User: The target is an arginine repressor from Actinomycetota, possibly just one domain of it: MTQATVSRDVADIGLKKNSAGNYVLAQEEELKTILKTLVKKVTYSANIVLINTLPAAGQTVASYLDKAKLDGVMGSVAGDDTIFLLVAEDHDAETITIELRALKED
The starting antibody Fv, numbered sequentially along each chain, is: VH: QVQLQESGPGLVKPSETLSLTCTVSGGSISDVLVYWGWIRQPPGKGLEWIGSILYVGSTRYNPSLKSRVTISVDTSKNQFSLKMNSMTAADTAVYYCARTDFTIDDDDDGYLLQAPVYWGQGTLVTVSS VL: QSALTQPPSVSGAPGQRVAISCTGSSANTGFGYSIHWYQQLPRTAPKLLIYGNNKRPSGVPDRFSGSQSGTSASLVITGLQPEDEADYFCQSSYFSGLPIVFGTGTKVTVL

Backbone model:
């Protein structure tokens, strides 16, 4: 897979982009897969993004979200089927929600 | 086709640490929706789950063994490993590595199918002085 | 710690039907989700036989069937064959915190 081995990385959407703004898509494809298969809905209230997962999937999803290092996320708490992401004051929980929804629906 | 192979010593002295490695071939240890795990079986007895790891580093352990078990992944070697401290004669068993797939069944809303589907052949570990 | 309970052994003649029960307790049981079954031939690793209560992977004969109701599940083997002599384990597919729980195991003897 030579085309796909850009291999350096960077995630954006709150995933970090590489310097060229170009597709390092392995981590993005991974996150899309997790969101499509394990996440039921993403929403927000004030400065918190709420992610509802299938039962028992909360910690699994949170592990992949942590790897993604979403920009503006200060920390998270994961339960059995629910994740809260705490969003920094200089970022917008609605924007992060919209971007995660777009990855889930893509 | 994914294959798993255990390697490590077959004999461990009491109180010492067991160290086993599982080599994954025919597939990637970095696959999503997969837990890599260790399961053991004392001779003539049932199966006991030891613990599992996602390749990103998140681990789950059997509560009865948690205090003496560490599981880790080496993605560069396509391997994962088990360390178990303070071995006793009761730890004599066949140790299996396994791949557990999170299969989501469209027929059953909201369920994860957590099934060890691919198993290594097992390696007997005897704890004896 | 609490395993799913299975009878230690069952037996039958070739061609007969045997059933293996798998029972969880209502406290902290995995039976709210799905049960899997494994066949373990002597000196071999377990092999997935039934998943999701009643589904057979490709290659598993249709004389093996599974069902689940409440805190109890059953594996049924019809038309028992000599090669079915093995140990059989059930497994719960869900537990908060993601543990895998196996049943105590049942030895099937073909007479």
């Amino acid at each position: 897979m030579t085309q796909a081995t850009v291999s350096r990385d960077v995630a954006d959407i709150g995933l970090k982009k590489n310097s060229a703004g170009n597709y390092v898509l392995a981590q993005e494809e991974e996150l899309k897969t997790i969101l499509k298969t394990l996440v039921k809905k993403v929403t927000y209230s004030a400065n918190i993004v709420l992610i509802n997962t299938l039962p028992a999937a909360g910690q699994t999803v949170a592990s992949y979200l942590d790897k993604a290092k979403l920009d503006g996320v200060m920390g998270s708490v994961a339960g059995d089927d629910t994740i809260f992401l705490l969003v920094a004051e200089d970022h917008d929980a609605e924007t992060i929600t919209i971007e995660l929804r777009a990855l889930k629906e893509d | 086709q994914v294959q798993l192979q255990e390697s490590g010593p077959g004999l461990v002295k009491p109180s010492e640490t067991l160290s086993l490695t599982c080599t994954v071939s025919g597939g990637s240890i970095s696959d999503v929706l997969v837990y890599w795990g260790w399961i053991r079986q004392p001779p003539g007895k049932g199966l006991e789950w030891i613990g599992s790891i996602l390749y990103v580093g998140s681990t789950r352990y059997n509560p009865s063994l948690k205090s003496r078990v560490t599981i880790s992944v080496d993605t560069s070697k396509n391997q994962f490993s088990l360390k178990m401290n303070s071995m006793t004669a009761a730890d004599t068993a066949v140790y299996y590595c396994a791949r557990t797939d999170f299969t989501i069944d469209d027929d059953d809303d909201g369920y994860l199918l957590q099934a060890p589907v691919y198993w290594g052949q097992g390696t007997l570990v005897t704890v004896s002085s | 710690q609490s395993a799913l309970t299975q009878p230690p052994s069952v037996s039958g003649a070739p061609g007969q039907r045997v059933a293996i029960s798998c029972t969880g307790s209502s406290a902290n049981t995995g039976f709210g989700y799905s049960i899997h079954w494994y066949q373990q031939l002597p000196r071999t690793a377990p092999k997935l036989l039934i998943y999701g209560n009643n589904k057979r992977p490709s290659g598993v004969p249709d004389r093996f069937s599974g069902s689940q109701s409440g805190t109890s599940a059953s594996l049924v083997i019809t038309g028992l064959q000599p090669e079915d002599e093995a140990d059989y384990f059930c497994q719960s597919s869900y537990f908060s915190g993601l543990p895998i729980v196996f049943g105590t195991g049942t030895k099937v003897t073909v007479l």

Advisor: All structures and changes in binding described here are computed predictions, not measurements.

User: What does VH P116F, in CDR-H3, do?

Advisor: It is predicted to be deleterious. The proline makes no lasting contact with the target, yet with phenylalanine the complex cannot be modelled reliably. Contacts don't explain this, though proline restricts the backbone and may help shape the loop. The starting design remains the baseline.

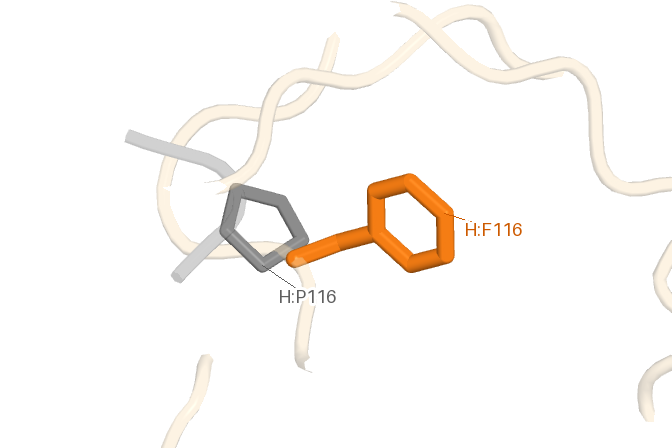
VH P116F, with no target residue near enough to draw; close-ups show old side chains in gray, new ones in orange and target residues in blue. Only one of the repeated predictions is pictured each time, with dashes for its possible hydrogen bonds; the text counts only contacts that most of the models share.

User: How about VH L54D with VL Y94D?

Advisor: Predicted binding is sharply reduced, so both are dropped. In the baseline, VH L54 in CDR-H2 rests against target T60 and Y64, and VL Y94 in CDR-L3 against target P55. The mutant has no dependable binding pose. Burying small, charged aspartates in place of these larger side chains is probably costly, but either substitution could be responsible.

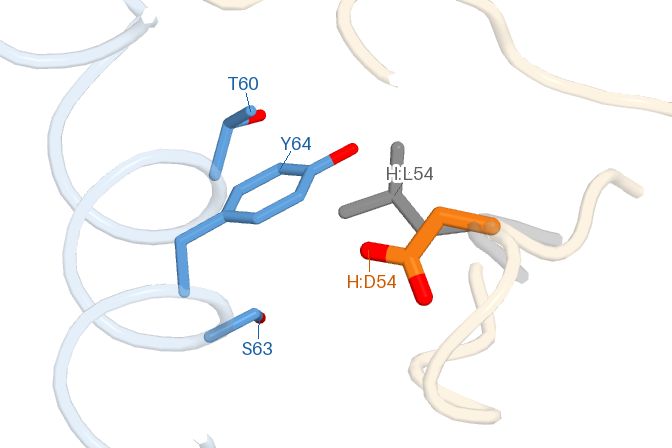
VH L54D overlaid on the baseline pose, near target T60, S63 and Y64.

User: And VH L54S and F102S, together with VL G97H?

Advisor: This combination is predicted to be highly damaging, and the baseline stands. Besides the VH L54 contacts, it alters VH F102 in CDR-H3, which grazes target T60, and VL G97 in CDR-L3, which grazes target D80. No convincing complex emerges. The serines may strip away nonpolar cover around T60, while histidine may crowd its loop. Both mutants lacking VH L54 fare badly, although neither isolates it.

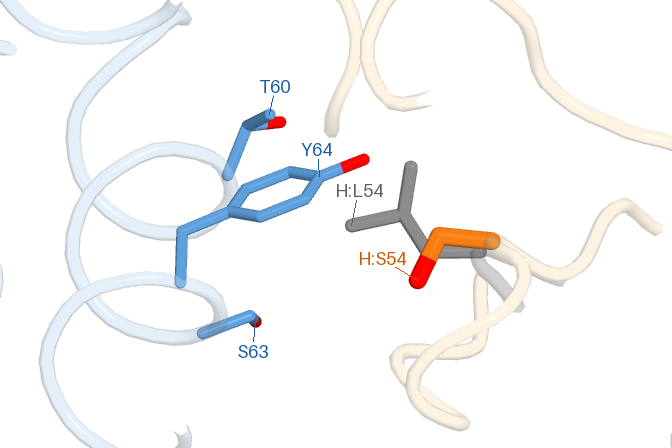
VH L54S superimposed on the baseline pose, with target T60, S63 and Y64.

User: What happens with VH L33V, VH R60K and VL S96F?

Advisor: Together they are predicted to be strongly deleterious and are discarded. VH L33 in CDR-H1 sits against target I34, T37 and L38, VH R60 in CDR-H2 brushes target Q59 and T60, and VL S96 in CDR-L3 hydrogen-bonds to target D80. The mutant's pose is too uncertain to interpret. Valine has less reach toward that largely hydrophobic patch and phenylalanine has no hydroxyl to offer D80, so either might contribute.

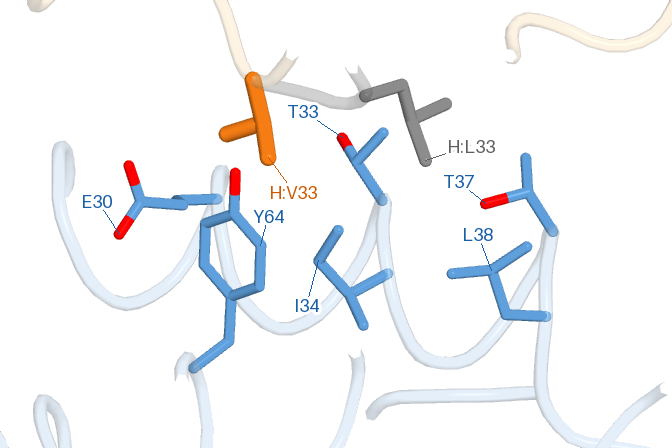
VH L33V placed on the baseline pose, near target residues including I34, T37 and L38.

User: What about VH V56I, in CDR-H2?

Advisor: Predicted binding is improved. Like valine, isoleucine nestles against target S63, Y64 and K67, and its extra carbon plausibly fills the space better. Elsewhere, VH V32 gains contact with target I34 and a backbone hydrogen bond to Y64, and VH F102 settles onto target T60. VH L33 loses its packing with target I34, as does VH Y55 with K67. This mutant becomes the baseline.

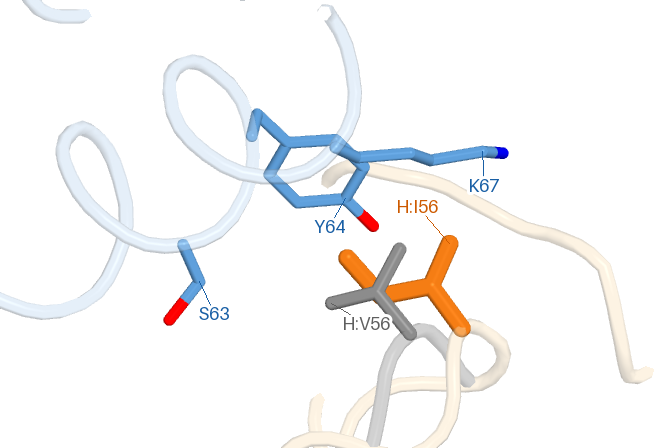
VH V56I beside target S63, Y64 and K67.

User: How does VL S93L, in CDR-L3, fare?

Advisor: It is predicted to be beneficial and joins the baseline. Serine and leucine both only skim target A56, so direct contact offers little explanation. VH L33 picks up target T33, while VL Y94 loses contact with target D80. Leucine may act indirectly, by supporting the loops.

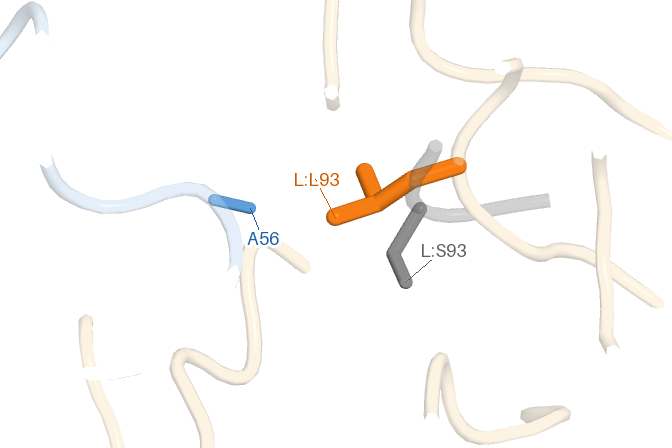
VL S93L near target A56.

User: Does VH Y55H, in CDR-H2, change anything?

Advisor: Predicted binding is essentially unchanged. Histidine preserves the hydrogen bond to target E30 but gives up tyrosine's packing against it. Meanwhile, VH L112 gains contact with target L54, and VL Y33 with target P55. A smaller ring seems adequate if it can still donate a hydrogen bond. The baseline keeps tyrosine.

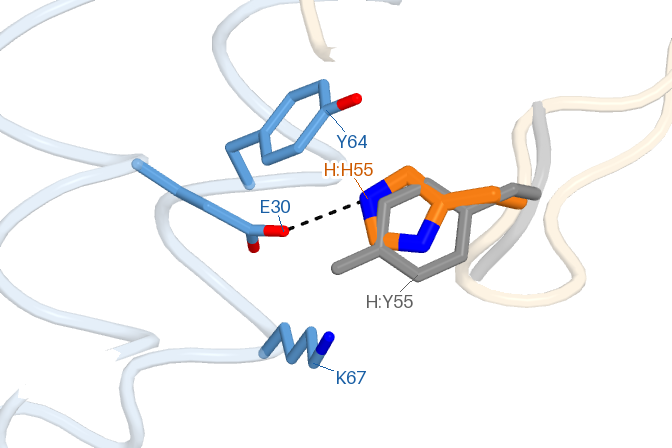
VH Y55H with target E30, Y64 and K67.

User: And VH D109E with VH Y111V, both in CDR-H3?

Advisor: The pair is predicted to be neutral and is not carried forward. VH D109 brushes target L54 and VH Y111 leans on target P55, whereas neither replacement keeps a steady contact. VL Y33 also loses its packing against target D80. Since this costs little overall, these contacts appear dispensable here.

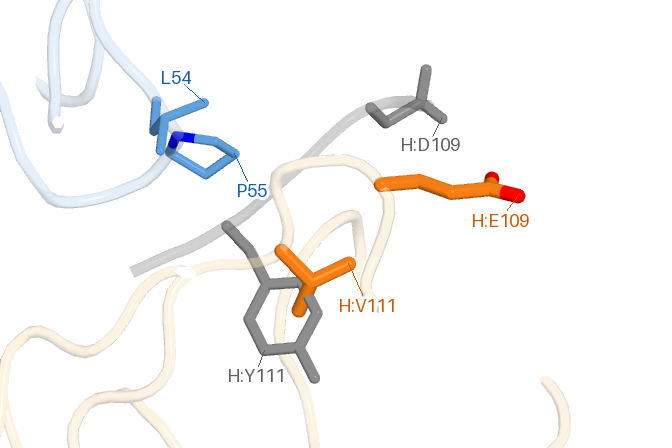
VH D109E and Y111V near target L54 and P55.

User: What do VH V32I and I56Q do?

Advisor: They are predicted to be damaging, so the baseline holds. At VH 32, in CDR-H1, isoleucine retains valine's contacts with target E30, T33, I34 and Y64, including the backbone hydrogen bond. At VH 56, glutamine still meets target Y64 and K67 but loses S63. That suggests a polar side chain fits less well than a branched hydrophobic one, though V32I may share the blame.

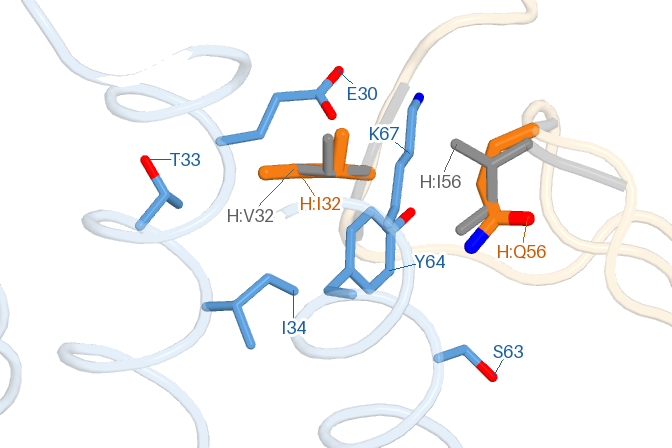
VH V32I and I56Q among target E30, T33, I34, S63, Y64 and K67.

User: How about VH D31S, I56R and Q114L?

Advisor: Predicted binding is greatly reduced, and none is adopted. Arginine at VH 56 forms a salt bridge with target E30 but abandons isoleucine's packing on S63, Y64 and K67. In CDR-H3, VH Q114 hydrogen-bonds to the backbone of target A56, which leucine merely grazes. In CDR-H1, serine loses the faint contact of VH D31 with target Y64. The salt bridge apparently cannot offset the combined losses.

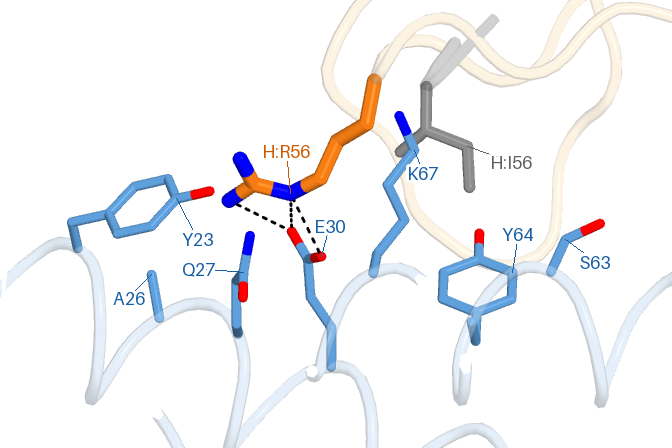
VH I56R with target residues including E30, S63, Y64 and K67.

User: What is the effect of VH F102M with VL F95G?

Advisor: This mutant is predicted to be advantageous and becomes the baseline. Methionine keeps phenylalanine's contact with target T60 but not L38, and neighbouring VH T103 now rests on target T37. In CDR-L3, VL F95 has no stable target contact, while glycine just reaches target D80. VL Y33 loses packing against D80. Shedding bulky rings may let the loops settle, but neither substitution can be credited alone.

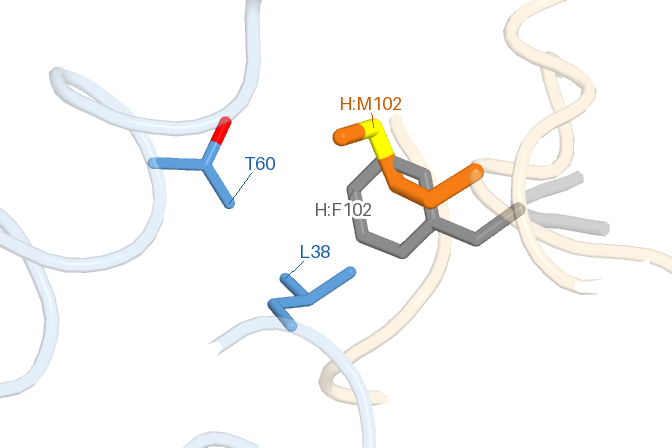
VH F102M beside target L38 and T60.

User: And VH V32R, Y35R and Y55R?

Advisor: They are predicted to be severely deleterious, leaving the baseline as it is. VH V32 fits against target E30, T33, I34 and Y64. VH Y35, in CDR-H1, hydrogen-bonds to and packs against target T60, and VH Y55 hydrogen-bonds to target E30 and K67. With the arginines, no reliable pose is found. Long, charged side chains probably suit these close contacts poorly, despite the acidic E30 nearby.

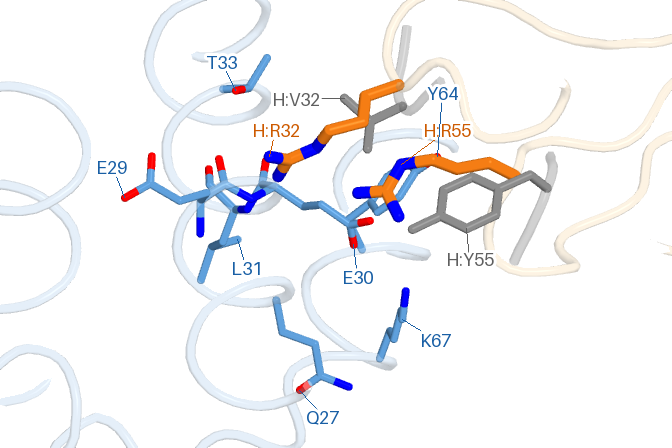
VH V32R and Y55R laid over the baseline pose, near target residues including E30, T33, Y64 and K67.

User: What about VH D31S and I104V, with VL L98N?

Advisor: Predicted binding is improved, and all three enter the baseline. In CDR-L3, VL L98 has no steady target contact, but asparagine packs against target A56 and hydrogen-bonds to D80, a natural partner for its amide. VL Y33 also regains packing on D80. VH 31 only brushes target Y64 before and after, and VH 104, in CDR-H3, has no lasting contact either way. Packing is lost between VH V32 and target I34, VH L33 and target T33, and VH L112 and target P55. L98N is the likeliest contributor, though it is not tested alone.

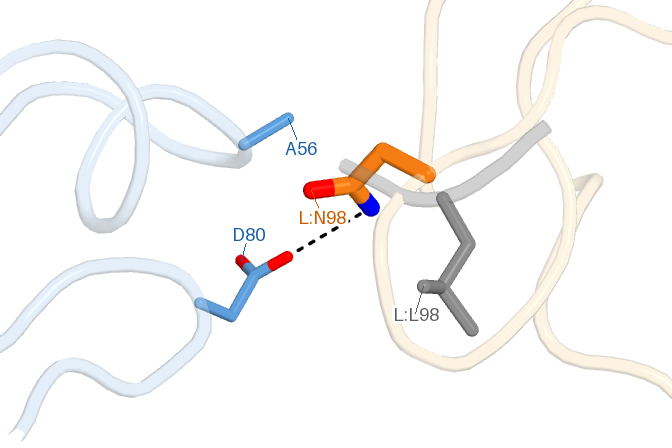
VL L98N with target A56 and D80.

User: How does VH L112Y, in CDR-H3, compare?

Advisor: It is predicted to be tolerated, with no clear gain, so leucine stays. Leucine contacts target L54, A56 and A57, whereas tyrosine contacts L54 and P55. This target loop seems to accept either, with one contact patch traded for another.

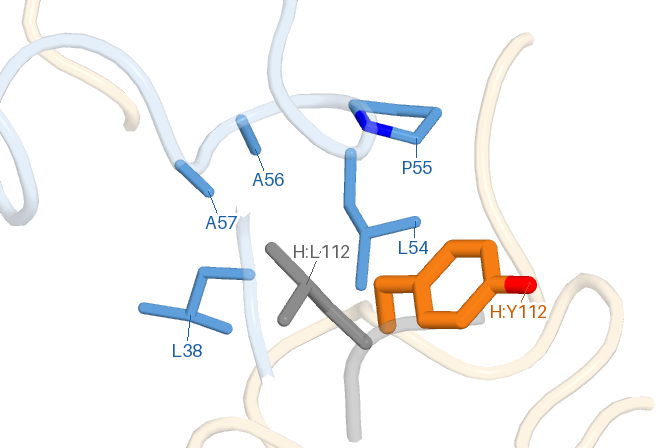
VH L112Y beside target L54, P55, A56 and A57.

User: Which design is best overall?

Advisor: The best carries VH D31S, V56I, F102M and I104V, plus VL S93L, F95G and L98N. Its predicted binding is greatly improved over the start, and its interface is modelled with confidence.
Its sequence is: VH: QVQLQESGPGLVKPSETLSLTCTVSGGSISSVLVYWGWIRQPPGKGLEWIGSILYIGSTRYNPSLKSRVTISVDTSKNQFSLKMNSMTAADTAVYYCARTDMTVDDDDDGYLLQAPVYWGQGTLVTVSS VL: QSALTQPPSVSGAPGQRVAISCTGSSANTGFGYSIHWYQQLPRTAPKLLIYGNNKRPSGVPDRFSGSQSGTSASLVITGLQPEDEADYFCQSLYGSGNPIVFGTGTKVTVL

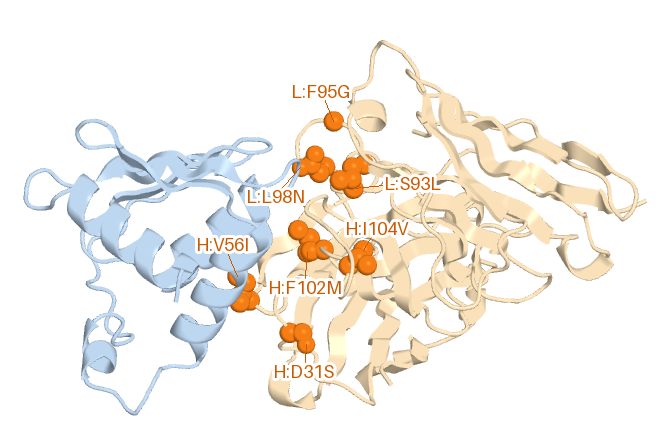
The whole final complex, with the target in pale blue, the binder in pale orange and side chains differing from the start as orange spheres.

User: What does this target want from a binder?

Advisor: The predictions favor hydrophobic side chains against its helices: VH V32 on target E30, T33 and Y64, VH L33 on target I34, T37 and L38, VH L54 and M102 on target T60, and VH I56 on target S63, Y64 and K67. Isoleucine at VH 56 is the best-supported choice, because it is tested alone.

Around that core, the favored design places hydrogen-bonding groups: VH Y55 at target E30 and K67, VH Y35 and R60 at target T60, and VH S58 at target S63. On the target's loops, VH Q114 meets the A56 backbone, VL Y33 and N98 pair with D80, and VH 112 accepts leucine or tyrosine.

The predictions argue against replacing VH P116 with phenylalanine. They also disfavor shrinking the hydrophobic core or putting charged or polar residues into it, even for a salt bridge, although that evidence comes from combined substitutions.